# Mutating a minibinder against the RNase III domain of Mycoplasmoides gallisepticum

A tyrosine flanked by isoleucines marks the binding site on the target, the RNase III domain of Mycoplasmoides gallisepticum ribonuclease 3. Around it lies a largely helical, hydrophobic surface edged with lysines and glutamines.

Target sequence: LELLLKKFKVVTNNIGLYEEALTHNSYANEMHLKYNYQRLEFLGDAIINKIVAEYLFNHSDSSEGEMTKDRIKIIQSNTLIKAATQLELINYIRVGEGLKIAPLSPKILEDIFEAFIGAMYLDQG

Starting binder, 85 residues: QTLKERLEQSPEYRRLRMEFATPMILFAALNTDDDDDSVEDVFTFESREDLIKLAKNPKYGEYGAKAVNSFIEKSQAILDELKAQ

The two are predicted to dock like this:
């Protein structure tokens, strides 16, 4: 994980935020951890929505309806899944043994992207 | 301490970089089906010249070009404020 953060020039004194963001509940249950990515996902969802809405507001004269349509297109599940892949997060997701024998569900990739953004928000600002 | 170092340590600038990188990653994911898995350049740029290359990179599209131009303006505003101190 430290190598990934170094690659993206993320300087942090709290790598635990990123470890938490990359922890699926199946792993947390097996390892008896008190955390998983869900709270960071909740925060990250709000942060992503705010950033994209502000972008659209500042860079177009479009109506509210058109901005809503564009925001949905940008933040749709497929976009978030591909974003998680482009960040190379797949290899750092901690999952329980039952999930290691198959490809991860697209839902997990989507959730991890949002959690990663939530972690960055708390750490970088 | 150099002006560049002061800028990079600024909480306002660090937040601006995170708020820049997030949509740029999404724009790359939206605009291409390519197998180029790298969006490193949205994190690693160090100069205005690097930002100009980002704005011209078709991976990020027109949305990305506008985001880069806005980032340049906002980062210059932060730098100007630091110079006045």
């Amino acid at each position: 994980l430290e190598l990934l953060l170094k690659k993206f020039k993320v300087v942090t004194n709290n790598i635990g935020l990123y470890e938490e963001a990359l922890t699926h509940n199946s792993y947390a249950n097996e390892m008896h951890l008190k955390y998983n990515y869900q709270r960071l996902e909740f925060l990250g969802d709000a942060i992503i929505n705010k950033i994209v809405a502000e972008y659209l507001f500042n860079h177009s004269d479009s109506s509210e309806g058109e901005m809503t349509k564009d925001r949905i297109k940008i933040i749709q599940s497929n976009t978030l899944i591909k974003a998680a892949t482009q960040l190379e997060l797949i290899n750092y997701i901690r999952v329980g043994e039952g999930l290691k024998i198959a490809p991860l569900s697209p839902k997990i990739l989507e959730d991890i992207f949002e959690a990663f953004i939530g972690a960055m928000y708390l750490d970088q600002g | 301490q150099t002006l560049k170092e002061r800028l990079e340590q600024s909480p306002e600038y660090r937040r601006l970089r995170m708020e820049f990188a997030t949509p740029m990653i999404l724009f790359a994911a939206l605009n291409t089906d390519d197998d180029d898995d790298s969006v490193e350049d949205v994190f690693t740029f160090e100069s205005r010249e690097d930002l100009i290359k980002l704005a011209k990179n078709p991976k990020y599209g027109e949305y990305g070009a506008k985001a880069v131009n806005s980032f340049i303006e906002k980062s210059q505003a932060i730098l100007d404020e630091l110079k006045a101190q």

All structures and binding outcomes here were computed predictions, with nothing measured experimentally. The binder laid helix 2 across the site, with helix 3 beside the target's Phe8 and helix 5 against that tyrosine, Tyr55. Each design was made from the best so far, called the reference. Mutated residues belong to the binder, and their contact partners to the target.

## E40Q/E46Q

Glu40 in helix 3 lay against Lys7 and Phe8, while loop residue Glu46 formed a salt bridge with Lys9. Set against the starting reference, the variant was predicted to be an equivalent binder and was dropped. Gln40 added a hydrogen bond to the Lys7 backbone, perhaps offsetting the lost bridge.

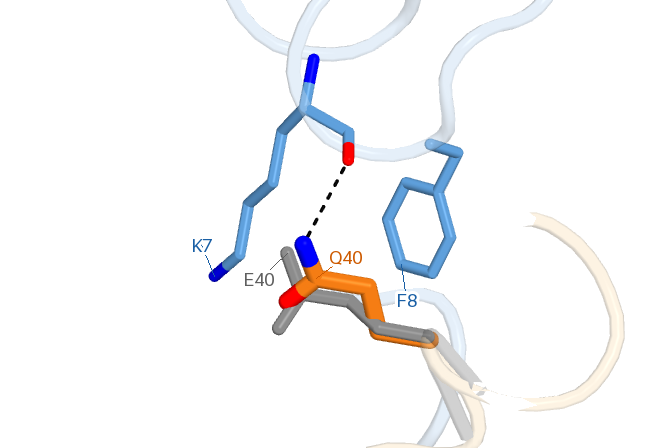
E40Q beside target Lys7 and Phe8, with the old side chain gray, the new one orange and target residues blue. These views use one predicted model apiece and draw its polar contacts as dashes; some don't hold up in repeat predictions, and the text doesn't count them.

## F43V/Y63Q

Phe43 in helix 3 touched Phe8 and Leu87; Tyr63 in helix 5 touched Tyr55 and Ile74. This design was predicted to associate less readily, so the reference stood. Val43 kept both partners, while Gln63 lost Ile74 and a backbone hydrogen bond to Tyr55. Removing either ring could have loosened the packing.

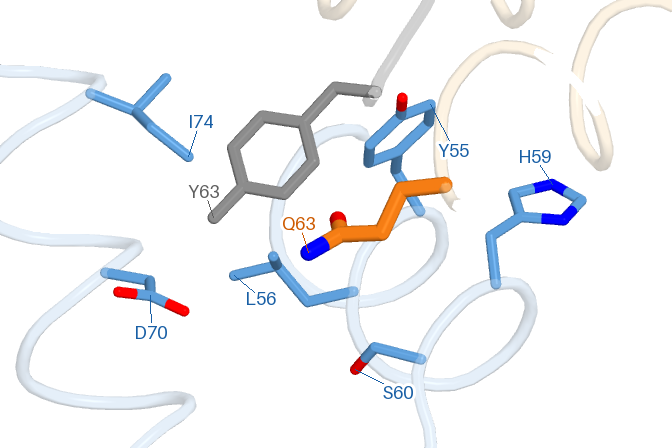
Y63Q among target Tyr55, His59, Ser60 and Ile74.

## A28S

Ala28 in helix 2 only grazed Gln86. Predicted affinity improved, and this design became the reference. Ser28 hydrogen-bonded to Gln86, and the binder's Arg15 to the Gln124 backbone. A polar side chain may suit this rim better than a methyl group.

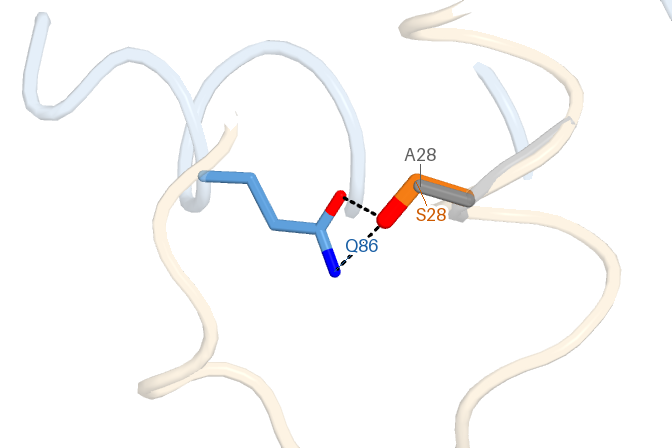
A28S beside target Gln86.

## P23D/A29R/F43L

In helix 2, Pro23 touched Ile51, and Ala29 sat against Thr79, Lys82 and Ala83. Phe43 contacted Phe8, Leu87 and Met120. The variant was predicted to be a far weaker binder than the reference and was discarded. Asp23 made little contact, Arg29 lost Thr79 and a backbone hydrogen bond to Gln86, and Leu43 kept only Phe8. Charge beside hydrophobic residues, crowding and thinner packing were all plausible causes.

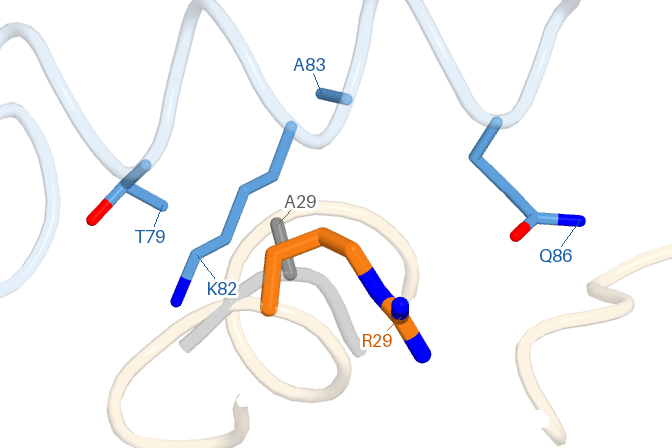
A29R among target Thr79, Lys82, Ala83 and Gln86.

## S28K

Lysine replaced Ser28, the hydrogen-bond partner of Gln86. The design was expected to associate as readily as the reference, which stayed. Lys28 hardly reached Gln86, so that bond appeared dispensable, although a new salt bridge from the binder's Asp33 to Lys82 may have compensated.

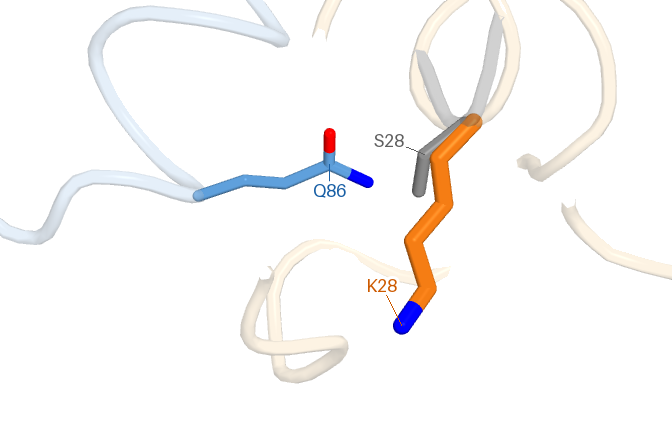
S28K beside target Gln86.

## P23M/E46Q

Pro23 rested on Ile51, and Glu46 paired with Lys9. Predicted affinity held level, leaving the reference unchanged. Met23 extended to Tyr55 while Gln46 gave up the salt bridge, so a small gain and loss may have cancelled.

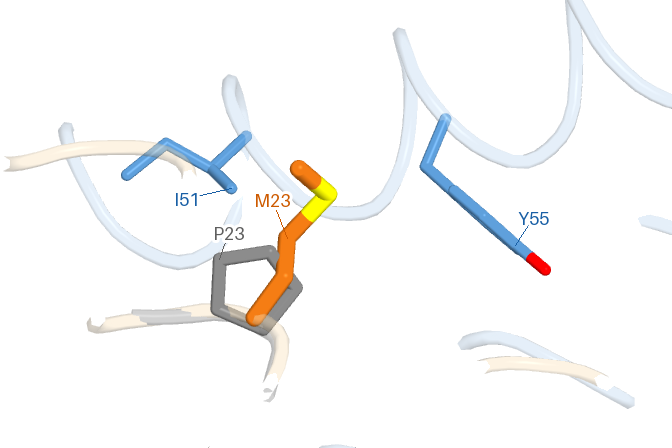
P23M beside target Ile51 and Tyr55.

## L26M

Leu26 in helix 2 nestled against Ile74, Thr79 and Phe113. The variant was modelled as an equivalent binder and was not kept. Met26 exchanged Thr79 for Ile48, Val52 and Ile75, suggesting that this hydrophobic pocket accepted either side chain without rewarding longer reach.

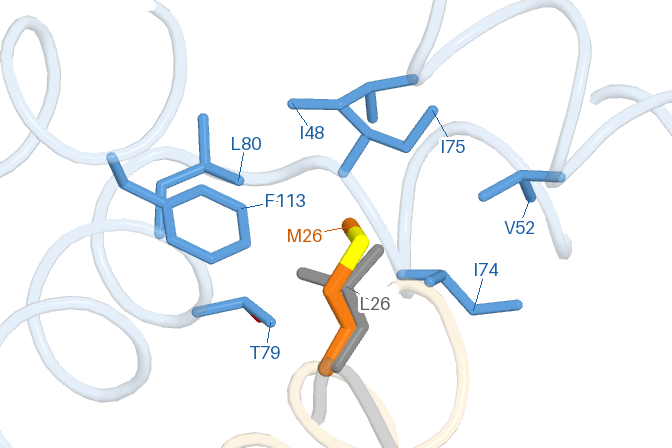
L26M among target Ile48, Val52, Ile74, Ile75, Thr79 and Phe113.

## A21R/E40I/L82I

Glu40 lay on Lys7 and Phe8; Ala21 in helix 2 and Leu82 in helix 5 had no consistent partners. This design was predicted to associate more readily and became the reference. Ile40 kept the same neighbours, Arg21 brushed Gln124, and Ile82 stayed off the interface. The binder's Arg14 and Arg17 gained hydrogen bonds to Gln124. Isoleucine plausibly suited the Phe8 ring better than a carboxylate, but no mutation was tested alone.

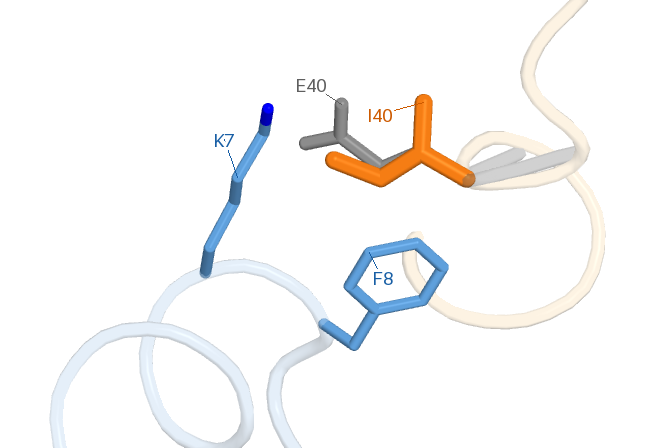
E40I beside target Lys7 and Phe8.

## M18W/T22W/K66T

In helix 2, Met18 touched Ile117, Met120 and Tyr121, and Thr22 touched Ile51 and Ile117. Lys66 in helix 5 met His59. Predicted affinity fell sharply, and the reference stood. Thr66 kept His59 and both tryptophans reached more residues, but the binder's Arg14 lost its hydrogen bonds to the Asp123 and Gln124 backbone. The bulky rings may have propped that end of helix 2 away.

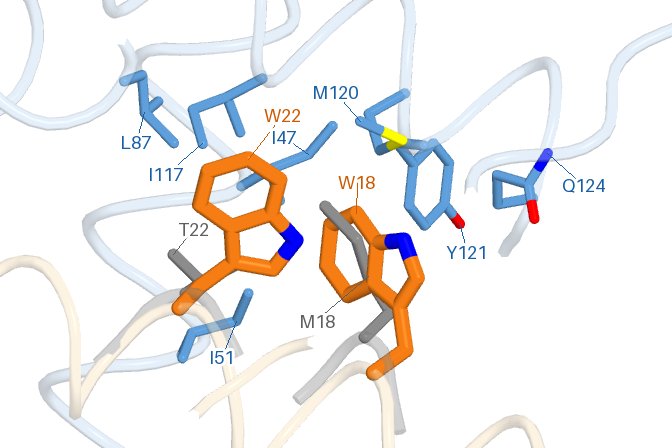
M18W/T22W among target Ile51, Ile117, Met120, Tyr121 and Gln124.

## R17K/I40D

Arg17 in helix 2 hydrogen-bonded to Gln124, and Ile40 covered Lys7 and Phe8. Against the reference, the variant was predicted to be a weaker binder and was rejected. Lys17 lost contact, as did the binder's Arg14 with Gln124. Asp40 formed a salt bridge with Lys7 but left Phe8 and approached Glu88. Lost contacts and charge repulsion probably outweighed the new bridge.

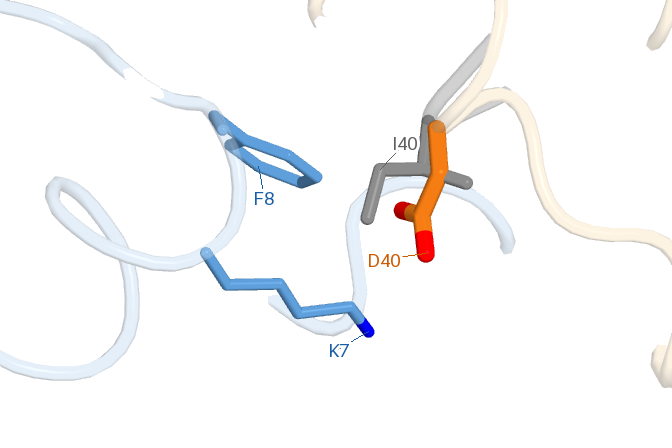
I40D beside target Lys7 and Phe8.

## L30A/F43D

Leu30 in helix 2 leaned on Lys73, while Phe43 sat among Phe8, Val10, Leu87 and Met120. The design was predicted to associate far less readily and was discarded. Ala30 still touched Lys73, but Asp43 abandoned the hydrophobic cluster for a salt bridge with Lys9, and the binder shifted on the target. The cost of burying a carboxylate offered a likely explanation, though L30A may have contributed.

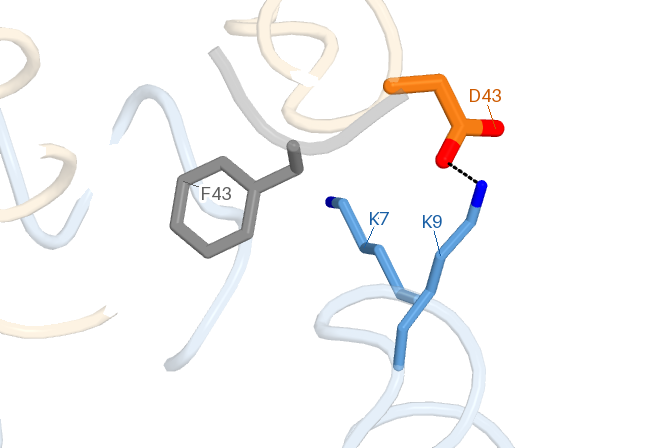
F43D near target Lys7 and Lys9, with the old binder superimposed on the new pose.

## D37S/T44R

Loop residue Asp37 skimmed Gln86, and Thr44 in helix 3 touched Lys9. Predicted affinity diminished, so the reference remained. Ser37 made little contact. Arg44 hydrogen-bonded to the Lys7 backbone but brought positive charge beside Lys9, and helix 2 lost contacts with Ile117 and Ala83. Either the repulsion or the looser packing could have been responsible.

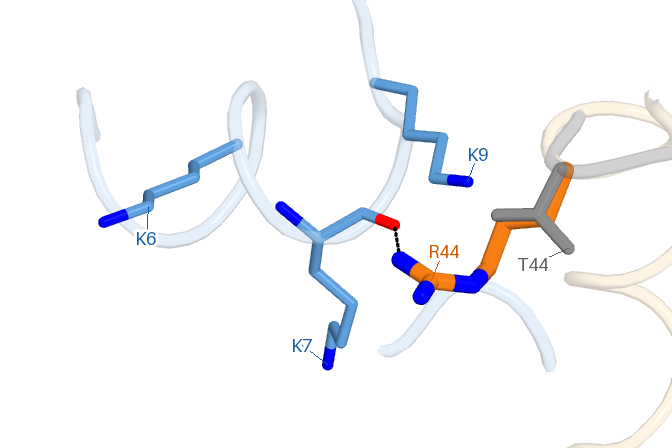
T44R near target Lys6, Lys7 and Lys9.

## P23L/D37A

Pro23 touched only Ile51, and Asp37 scarcely met Gln86. The variant was predicted to be a slightly stronger binder and became the reference. Leu23 spanned Ile51, Val52 and Tyr55, while Ala37 remained peripheral. Fuller hydrophobic coverage may have helped, though methionine had also reached Tyr55 without a net gain, and D37A could have shared the credit.

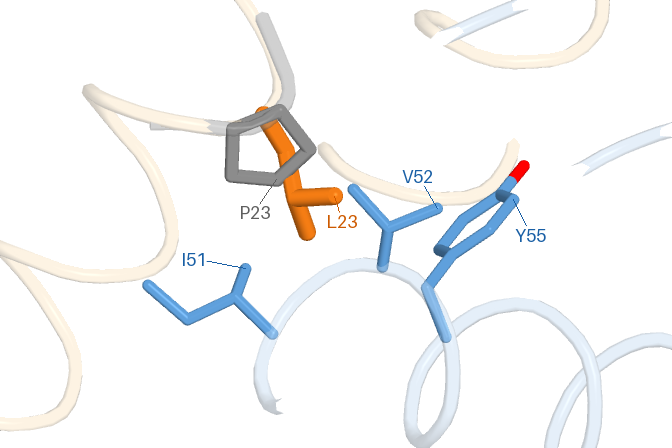
P23L beside target Ile51, Val52 and Tyr55.

## M18N/E62I/Y63M

Met18 contacted Ile51, Met120, Tyr121 and Gln124. In helix 5, Glu62 grazed Tyr55, and Tyr63 lay against Tyr55 and Ile74. The design was expected to associate as readily as the reference and was not adopted. Asn18 hydrogen-bonded to the backbone of Met120 and Gly125, perhaps making up for lost packing. Met63 preserved the tyrosine's contacts, and Ile62 had no lasting partner.

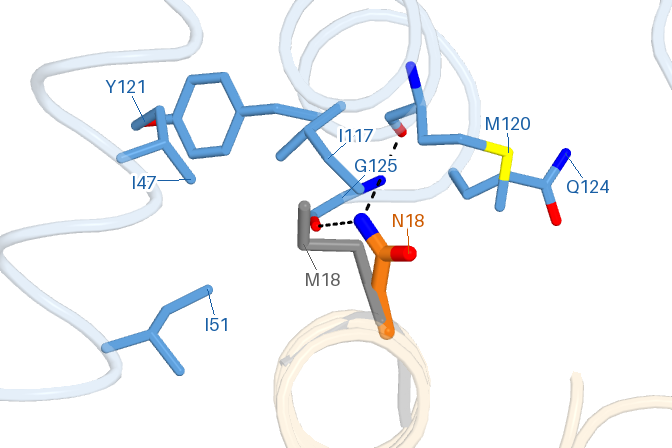
M18N among target Ile51, Met120, Tyr121, Gln124 and Gly125.

## R17K/D35P/A37D

Arg17 now only brushed Gln124. In the loop, Asp35 hovered near Lys82, Thr85 and Gln86, and Ala37 near Gln86. Predicted affinity was retained, and the reference stayed. Lys17 made no stable contact, Pro35 settled on Thr85, and Asp37 made a backbone hydrogen bond to Gln86. These peripheral contacts apparently counted for little.

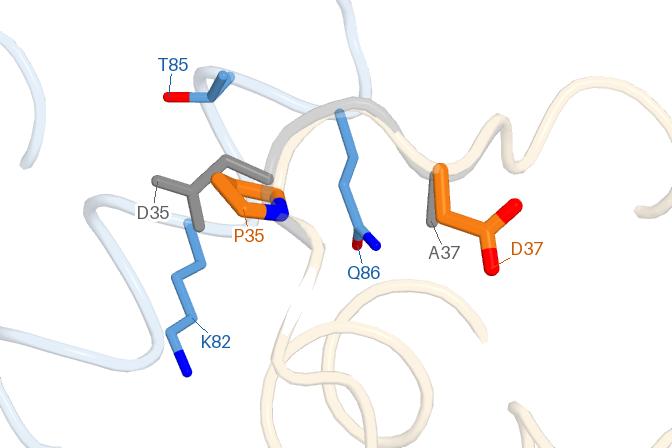
D35P/A37D near target Lys82, Thr85 and Gln86.

## T32A/V39D/Y63R

In the loop, Thr32 made a backbone hydrogen bond to Lys82 and Val39 touched Gln86; Tyr63 met Tyr55 and Ile74. The variant was computed to be an equivalent binder and was not kept. Ala32 lost its bond, while Asp39 gained one to Gln86. Arg63 held Tyr55 but left Ile74 and neared the like-charged Lys73. New hydrogen bonds from the binder's Arg15 and Arg17 may have helped balance those costs.

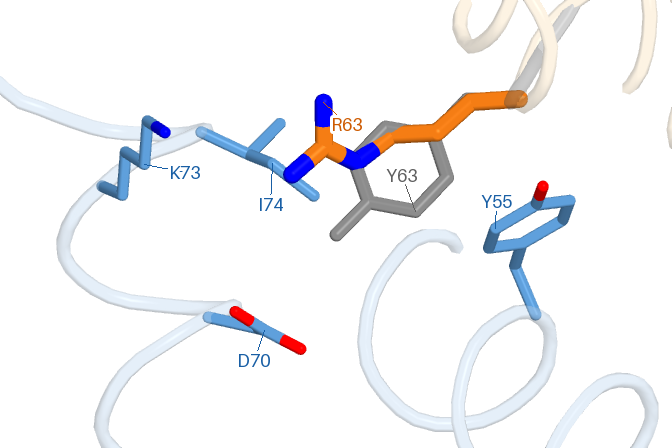
Y63R among target Tyr55, Asp70, Lys73 and Ile74.

## A21R/P23L/A28S/D37A/E40I/L82I

The best design carried these six mutations. It was predicted to bind far better than the start, with a confidently modelled interface.

Final sequence: QTLKERLEQSPEYRRLRMEFRTLMILFSALNTDDDDASVIDVFTFESREDLIKLAKNPKYGEYGAKAVNSFIEKSQAILDEIKAQ

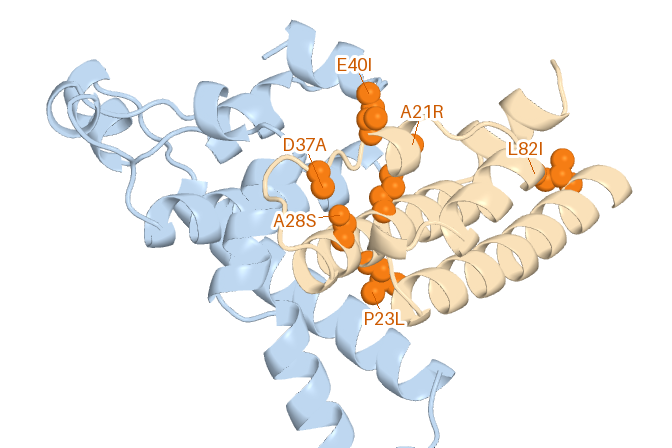
The final complex, with the target pale blue, the binder pale orange and side chains differing from the start as orange spheres.

The predictions favored a largely hydrophobic helix 2 face over the target's Ile51, Tyr55, Ile74 and Phe113: compact Thr22 and Ala29, leucine at 23, and leucine or methionine at 26, alongside the unvaried Ile25 and Phe27. On helix 3 they favored Ile40 and Phe43 against the target's Phe8. Every design replacing Phe43 fared worse, though each carried other mutations.

At the rim, they favored serine or lysine over alanine at binder position 28, and tolerated asparagine at 18, methionine or arginine at 63, and several loop changes. On the evidence of combined mutations, they argued against aspartate at 23, 40 or 43, paired tryptophans at 18 and 22, and arginine at 29 or 44, beside the target's lysines.